Side-chain replacements in a minibinder against bacterial NAD kinase

An exposed methionine marked the binding site on the target, a bacterial NAD kinase. It lay on a helix, forming a nonpolar patch with a nearby valine, and charged residues bordered it. The binder was an 82-residue miniprotein with three helices. All structures and binding effects described here were inferred by computation, not observed in experiments.

Target sequence: MARALSGKNRKLRRILVCLRRGKPGAVEVAMVLKSIFRQAGVAATWVSESGLARARHANIDAVVIGGGDGTMLHAAQATIGWGIPLLGINLGSLGFLTSIKAGELRRVLPAILEGRYGVSARTVLSARLSGSDRTWSALNEVSVSPSGGQLMVRVRVKVGEEVLTEYHADGLLVASPTGSTAYSLSAGGPLVSPRARAMVLTPVCAHAMAQRPVVVGEQEGVELSLSEGEPGGVVRLDGKKVGRLTRGKHLRVSVGRPVVRLMHPEGFGFYGLARQKLGWSGAAGVTR

Starting binder sequence: MSLKEYNDKLVEVFARRFSKHLREAVRRGESPFSRRVFRRVYRKVIRDMKKMLPKEDYRRIKKELKKFFREFEDIVENYPVR

Structure prediction before any mutation:
Amino acid sequence: MARALSGKNRKLRRILVCLRRGKPGAVEVAMVLKSIFRQAGVAATWVSESGLARARHANIDAVVIGGGDGTMLHAAQATIGWGIPLLGINLGSLGFLTSIKAGELRRVLPAILEGRYGVSARTVLSARLSGSDRTWSALNEVSVSPSGGQLMVRVRVKVGEEVLTEYHADGLLVASPTGSTAYSLSAGGPLVSPRARAMVLTPVCAHAMAQRPVVVGEQEGVELSLSEGEPGGVVRLDGKKVGRLTRGKHLRVSVGRPVVRLMHPEGFGFYGLARQKLGWSGAAGVTR
Amino acid sequence: MSLKEYNDKLVEVFARRFSKHLREAVRRGESPFSRRVFRRVYRKVIRDMKKMLPKEDYRRIKKELKKFFREFEDIVENYPVR
């Protein structure tokens, strides 16, 4: 189906819906969504979180996710490569990856179904562990953390061909711009525009160290390896263990293609959301 | 307004009332996942709509509301009580 390029998106007619299990708000949202979809003539297929990755998605216009940012992250991973945008409905506290509060659904969703929406293309990280043919994608971050009973890990970092430093910390994060609002933020990393093509090296509890987070551009790759004498590190992408970093091996991370697309209402803005979420002073003054 | 559009609005009225009564039941401590609660709320809303609508409108929409509710029950099967 050809895209409408004259300022109007195509109507959403076929939708996959995945709501987080066990949340009381999900039941009410299911009733509200069903009513809205019926009125709009939308064909909805309802899938569980565990079934999402295996769902038939031919001719699906969007995936509607109900939950928090963790649910959105799971869904982005489960649907990666589909080329289908995700629309996040917040079932609780305001998140960075959801764009509609449950209470706004009746006011906001009908216009979205008729094509009044924006799409934010999100940079993902591409990661490859040496000795593996597999490349992984992360929407938020790639991390290396201590293995076994170790309290800290020493990770040597190269940017391009240059050695940057050796981090000695509870862990090291390589965060995408989208991930700059997640673990990286909690660890002291900067917020990064979701439109940027960069990644952020953020050490976790680099105990009283002068080592600051480092922003690396899209044209540069990073290579993580263990410092001599380290027994190993656990590699996670978006919080999920994918392997181990061992002696003589390295993990390469680069800015990948923006294959994740997040749908939002017209007028939705990342910076307004960040101000609200972080309680920064501005015009409105929302604390906590 | 077409008959279909009108009937769709009646289903919307059902959905709004159902959601309101379910919220009230949950506030009183009832399970948001209980089929027994759902069916009690369904019957209450149906009684209300029977009183609100002309007899012919109610007769026409009754089967549609039952189908809509059964489909909702099937959807919720994916959200077991923890």
């Amino acid at each position: 189906m050809a895209r409408a390029l004259s300022g109007k998106n195509r109507k959403l007619r076929r939708i996959l819906v995945c709501l987080r299990r066990g949340k009381p708000g999900a039941v009410e949202v299911a009733m509200v969504l069903k009513s809205i979809f019926r009125q709009a003539g939308v064909a909805a297929t309802w899938v569980s979180e565990s079934g999402l990755a295996r769902a038939r998605h031919a001719n699906i216009d969007a995936v509607v996710i109900g939950g928090g940012d963790g649910t959105m992250l799971h869904a982005a991973q489960a649907t990666i490569g589909w080329g289908i945008p995700l629309l996040g409905i917040n079932l609780g506290s305001l998140g960075f990856l959801t764009s509609i509060k449950a209470g706004e659904l009746r006011r906001v969703l009908p216009a979205i179904l008729e094509g009044r929406y924006g799409v934010s293309a999100r940079t993902v990280l591409s990661a490859r562990l040496s000795g593996s043919d597999r490349t992984w994608s992360a929407l938020n971050e790639v991390s290396v953390s201590p293995s076994g009973g170790q309290l800290m890990v020493r990770v040597r970092v190269k940017v391009g061909e240059e050695v940057l430093t050796e981090y000695h910390a509870d862990g090291l994060l390589v965060a995408s711009p989208t991930g700059s609002t997640a673990y990286s933020l909690s660890a002291g990393g900067p917020l990064v525009s979701p439109r940027a093509r960069a990644m952020v090296l953020t050490p976790v509890c680099a105990h009283a160290m002068a080592q600051r987070p480092v922003v690396v551009g899209e044209q540069e790759g990073v290579e993580l390896s263990l410092s001599e004498g380290e027994p190993g590190g656990v590699v996670r992408l978006d919080g999920k263990k994918v392997g181990r970093l061992t002696r003589g091996k390295h993990l390469r991370v680069s800015v990948g293609r923006p294959v994740v697309r997040l749908m939002h209402p017209e007028g939705f803005g990342f910076y307004g959301l960040a101000r609200q979420k972080l309680g920064w002073s501005g015009a409105a003054g929302v604390t906590r | 307004m077409s008959l279909k559009e009108y009937n769709d609005k009646l289903v919307e009225v059902f959905a709004r009332r159902f959601s309101k009564h379910l919220r009230e039941a949950v506030r009183r401590g009832e399970s948001p996942f209980s089929r027994r609660v759902f069916r009690r709320v369904y019957r209450k809303v149906i009684r209300d709509m029977k009183k609100m609508l002309p007899k012919e409108d109610y007769r026409r929409i009754k089967k549609e509301l039952k189908k809509f509710f059964r489909e909702f029950e099937d959807i919720v099967e994916n959200y077991p009580v923890r």

In the starting model, the binder's first and third helices covered that patch, target Met31 and Val27, while salt bridges reached target Glu28, Lys34, Arg38 and Arg106. Each candidate was made from, and compared with, the best design up to that point, called the reference.

1. The replacement p.Glu12Ile changed a glutamate in the binder's first helix that formed a salt bridge with target Arg106. The model suggested that it left affinity lower than before, so the starting design remained the reference. The candidate could not be placed reliably on the target. Isoleucine branches close to the backbone and may have fitted this helical position poorly.

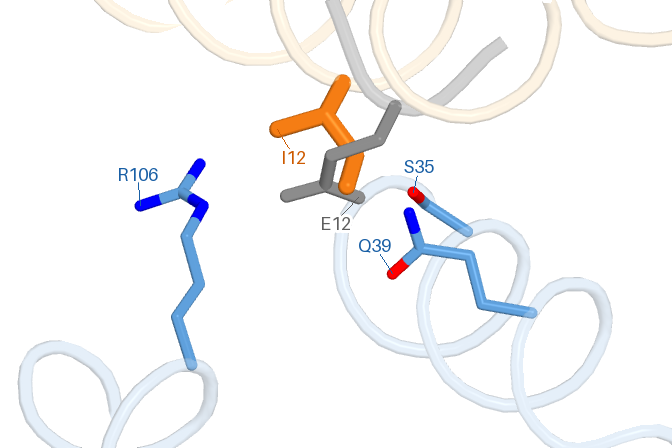
Binder p.Glu12Ile is shown with the old side chain in gray, the new one in orange, and target Ser35, Gln39 and Arg106 in blue. In every panel, a dashed line is a polar contact in that particular model; the text follows the consensus of the predictions, so the two can differ.

2. In p.Phe18Asp, aspartate took the place of a first-helix ring that rested against target Met31. Applied to this binder, it was predicted to be highly detrimental to binding, and it was dropped. No dependable bound arrangement emerged. The likely cost was the loss of nonpolar cover for the methionine, together with a charge placed where water had limited access.

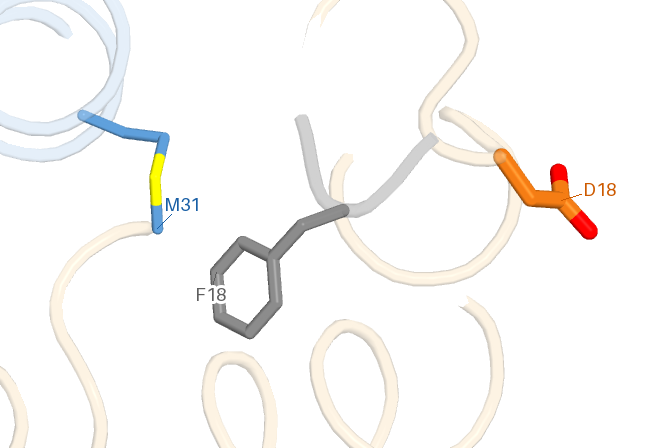
Binder p.Phe18Asp is shown near target Met31, with the candidate laid onto the earlier design's pose.

3. Binder Leu22, further along the first helix, only grazed target Val27. Were the binder to take on p.Leu22Phe, the calculation indicated, binding would improve, and this candidate became the reference. Phe22 settled against Val27, suggesting that the larger ring filled space the leucine had left open. The gain came even though binder Glu12 lost its salt bridge to target Arg106.

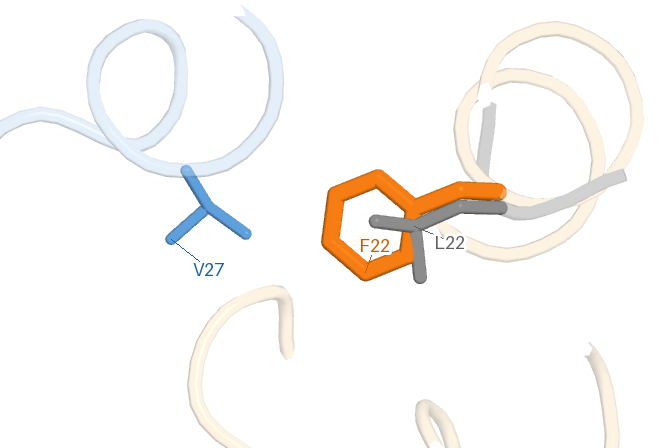
Binder p.Leu22Phe is shown with target Val27.

4. The replacement p.Lys9Asn shortened and neutralized a first-helix side chain in marginal contact with target Gln39. Given this change, the candidate was expected to fall short of the reference in binding, and Lys9 was kept. Yet Asn9 formed a hydrogen bond to Gln39. Binder Glu12 also gained a hydrogen bond to target Ser35 and recovered its bridge to Arg106, while binder Phe72 met target Ala30. These added contacts did not explain the decline.

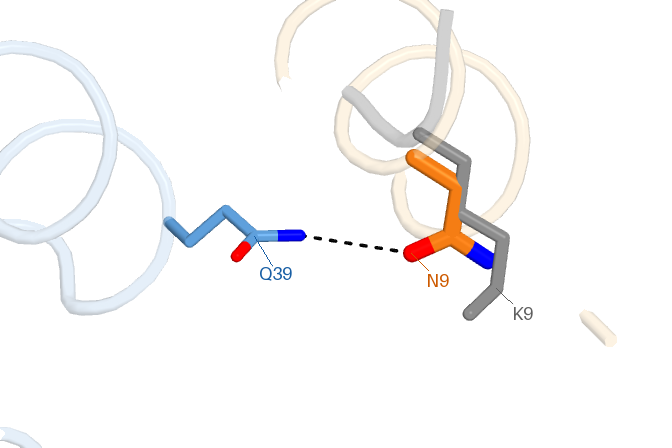
Binder p.Lys9Asn is shown with target Gln39.

5. With p.Phe14Tyr, a hydroxyl was added to a first-helix ring that lightly brushed target Met31. In the predictions, the binder bearing it underperformed the reference by a wide margin and was set aside. Its position on the target was uncertain. One possible reason was that the hydroxyl needed more room, or a more polar setting, than this position offered.

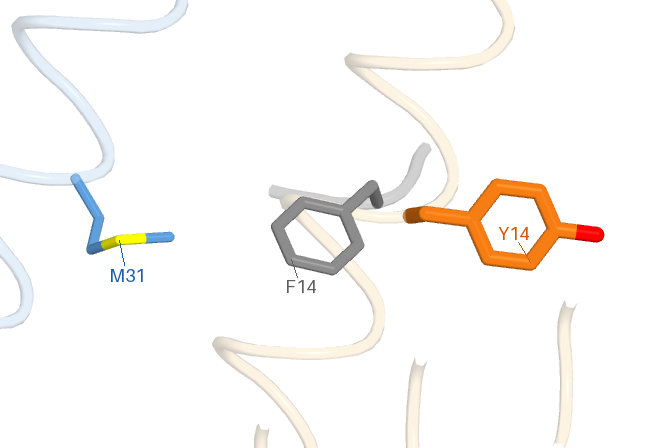
Binder p.Phe14Tyr is shown with target Met31.

6. The replacement p.Arg16Asp reversed the charge of a first-helix arginine that lay against target Arg106, positive beside positive. The model suggested higher affinity than before, and Asp16 joined Phe22 in the reference. The aspartate touched Arg106 and formed a salt bridge with it, as binder Glu12 now did too. Binder Phe14 closed onto target Met31, while binder Phe33 lost contact with target Pro24. A short acidic side chain probably turned repulsion into attraction at a suitable distance.

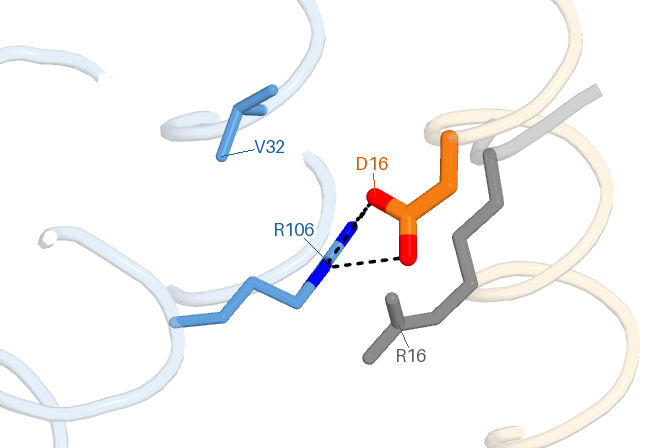
Binder p.Arg16Asp is shown with target Val32 and Arg106.

7. In this background, p.Glu12Ile removed a glutamate that both leaned on target Arg106 and paired with its charge. The replacement was predicted to be strongly detrimental to binding and was not retained. Once again, no trustworthy placement was found. Isoleucine had now fared poorly with either arginine or aspartate at binder position 16, which pointed to a problem at position 12 itself.

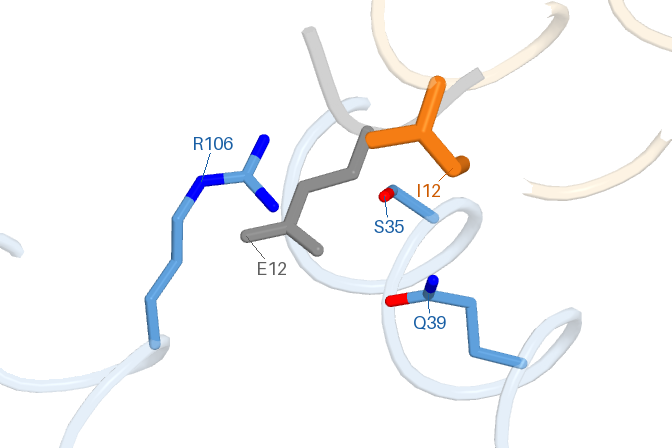
Binder p.Glu12Ile is shown with target Ser35, Gln39 and Arg106.

8. The replacement p.Asp16Glu added one methylene group to the binder aspartate paired with target Arg106. Were the binder to adopt it, the computed result would be a large loss of binding, so Asp16 stayed. Glu16 preserved both the contact and the salt bridge, although binder Glu12 no longer nestled against Arg106. The longer chain may have disturbed how the two acids shared the arginine, but so small a change in contacts hardly accounted for the size of the loss.

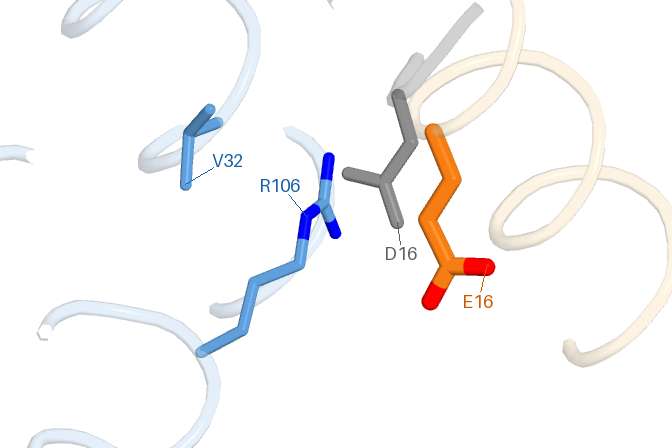
Binder p.Asp16Glu is shown with target Val32 and Arg106.

9. Binder Asp8, early in the first helix, formed a salt bridge with target Arg38 and touched Gln39. Given p.Asp8Pro, the candidate was expected to fall far short of the reference in binding, and it was discarded. The model gave no reliable complex. Proline lacks both the charge and the backbone amide hydrogen used in helical bonding, so it may have disrupted the helix as well as the ion pair.

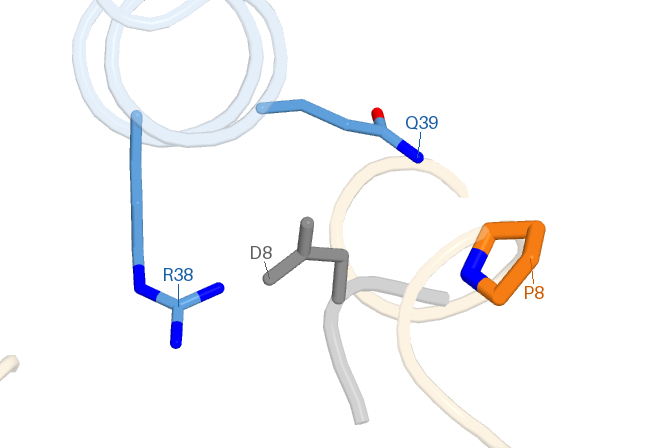
Binder p.Asp8Pro is shown with target Arg38 and Gln39, with the candidate laid onto the earlier design's pose.

10. At the end of the binder's third helix, p.Pro80Leu replaced a proline that scarcely reached target Arg21 and Ser48. The binder bearing it greatly outperformed the reference in predicted binding and took its place. Leu80 lay against target Leu19, Ala26 and Val27, and its backbone formed a hydrogen bond with that of target Gly22. Binder Tyr79 left Leu19, touched Ser48 and made a hydrogen bond to the backbone of target Trp46, while binder Phe72 lost contact with target Ala30. Leucine probably helped both by extending the nonpolar interface and by freeing the backbone from the constraints of proline.

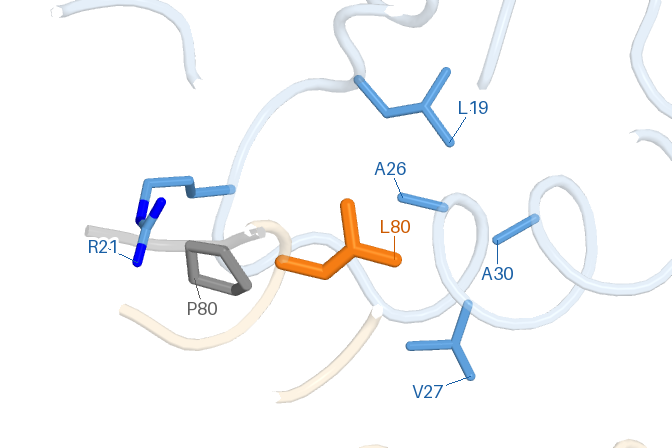
Binder p.Pro80Leu is shown with target Leu19, Arg21, Ala26, Val27 and Ala30, with the old binder laid onto the new pose.

11. The replacement p.Glu12Met put a flexible, uncharged chain in place of the binder glutamate that touched and bridged to target Arg106. The model suggested that affinity stayed about where it was, and the reference kept Glu12. Met12 still lay along Arg106, without a salt bridge. An unbranched start to the side chain, which glutamate and methionine share and isoleucine lacks, may therefore have mattered more than charge, although isoleucine was tested only in earlier backgrounds.

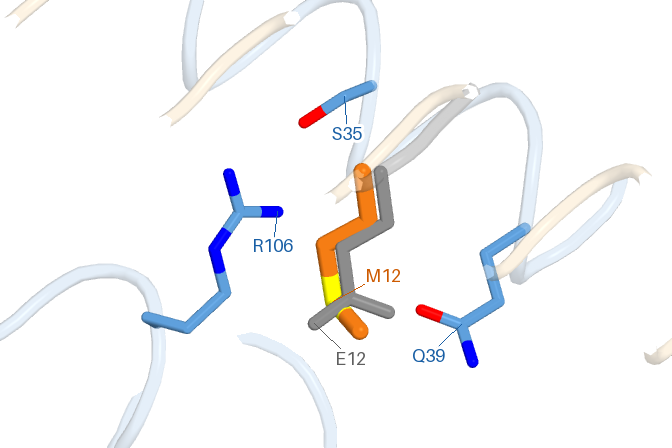
Binder p.Glu12Met is shown with target Ser35, Gln39 and Arg106.

12. The replacement p.Phe14Tyr was applied again, now with binder Phe14 seated against target Met31. It was predicted to be very detrimental to binding, and phenylalanine was retained. Tyr14 held no consistent contact with the target. Binder Asp8 also parted from target Gln39, and binder Glu12 from target Arg106, although binder Phe72 gained contacts with target Ala30 and Lys34. Both tyrosine candidates were consistent with a hydroxyl that was hard to accommodate, and here it may have shifted the first helix.

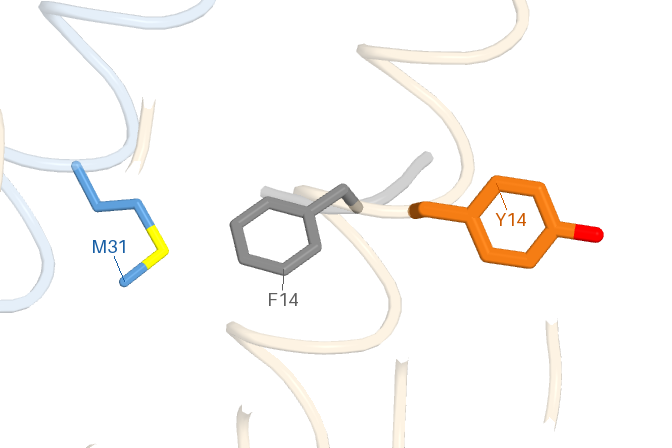
Binder p.Phe14Tyr is shown alongside target Met31.

13. In the third helix, binder Glu71 lay against target Lys34 and formed a salt bridge with it. Were the binder to take on p.Glu71Ile, the predicted result would be a severe loss of binding, so the reference was unchanged. No convincing bound position was obtained. Isoleucine probably left the lysine without its charge partner, though its branched shape could also have contributed.

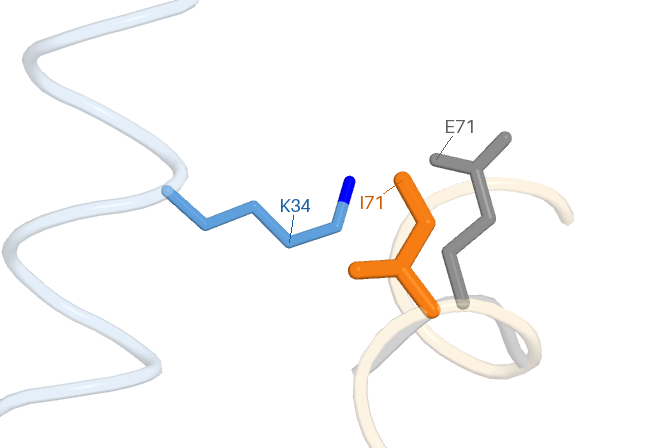
Binder p.Glu71Ile is shown with target Lys34, with the candidate laid onto the earlier design's pose.

14. The replacement p.Ala15Val enlarged a small first-helix side chain that sat against target Met31. Given this change, the candidate was expected to roughly equal the reference in binding, and it was not carried forward. Val15 touched target Val32 as well as Met31, while binder Glu64 no longer rested against target Arg38. The gain and the loss may have offset each other.

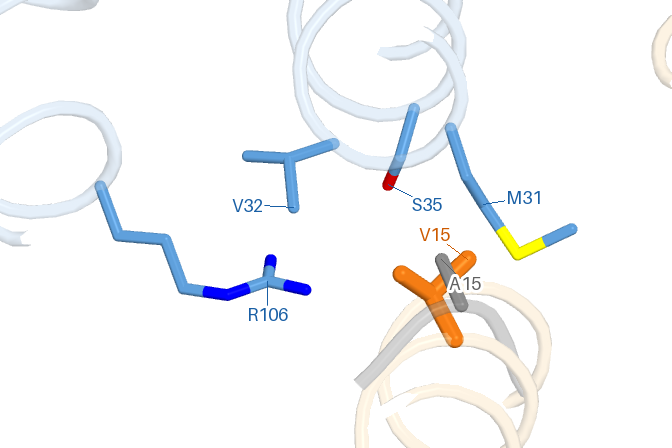
Binder p.Ala15Val is shown with target Met31, Val32, Ser35 and Arg106.

The best design overall was candidate 10, carrying p.Arg16Asp/p.Leu22Phe/p.Pro80Leu. Its predicted binding was far better than that of the starting design, and its interface was modelled with confidence.

Final binder sequence: MSLKEYNDKLVEVFADRFSKHFREAVRRGESPFSRRVFRRVYRKVIRDMKKMLPKEDYRRIKKELKKFFREFEDIVENYLVR

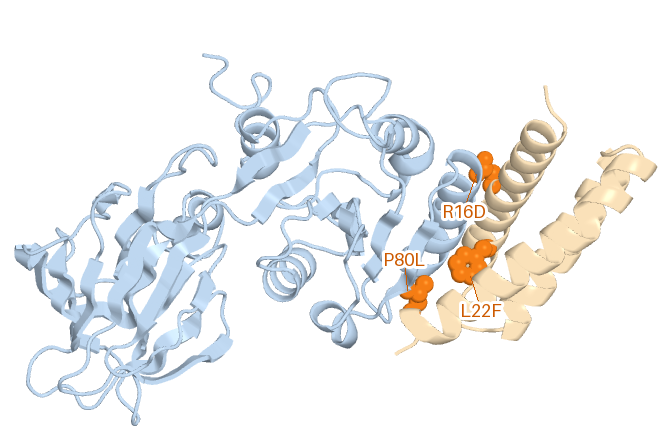
The whole final complex is shown with the target in pale blue, the binder in pale orange, and the side chains that differ from the start as orange spheres.

Against this target, the predictions favored broad nonpolar cover at the center of the site. Binder Phe14, Ala15, Phe18, Phe68 and Phe72 surrounded target Met31, with valine tolerated at position 15. Near target Val27, phenylalanine was preferred to leucine at binder position 22, and leucine to proline at position 80, where the backbone also bonded to a target loop.

Around that center, the predictions favored acidic binder residues facing the target's basic ones: Asp8 at Arg38, Glu71 at Lys34, and the short Asp16 at Arg106. Binder position 12 accepted glutamate or methionine. The choices to avoid in the binder were tyrosine at 14 and aspartate at 18 beside the nonpolar patch, proline at 8, asparagine at 9, isoleucine at 12 or 71, and arginine or glutamate at 16.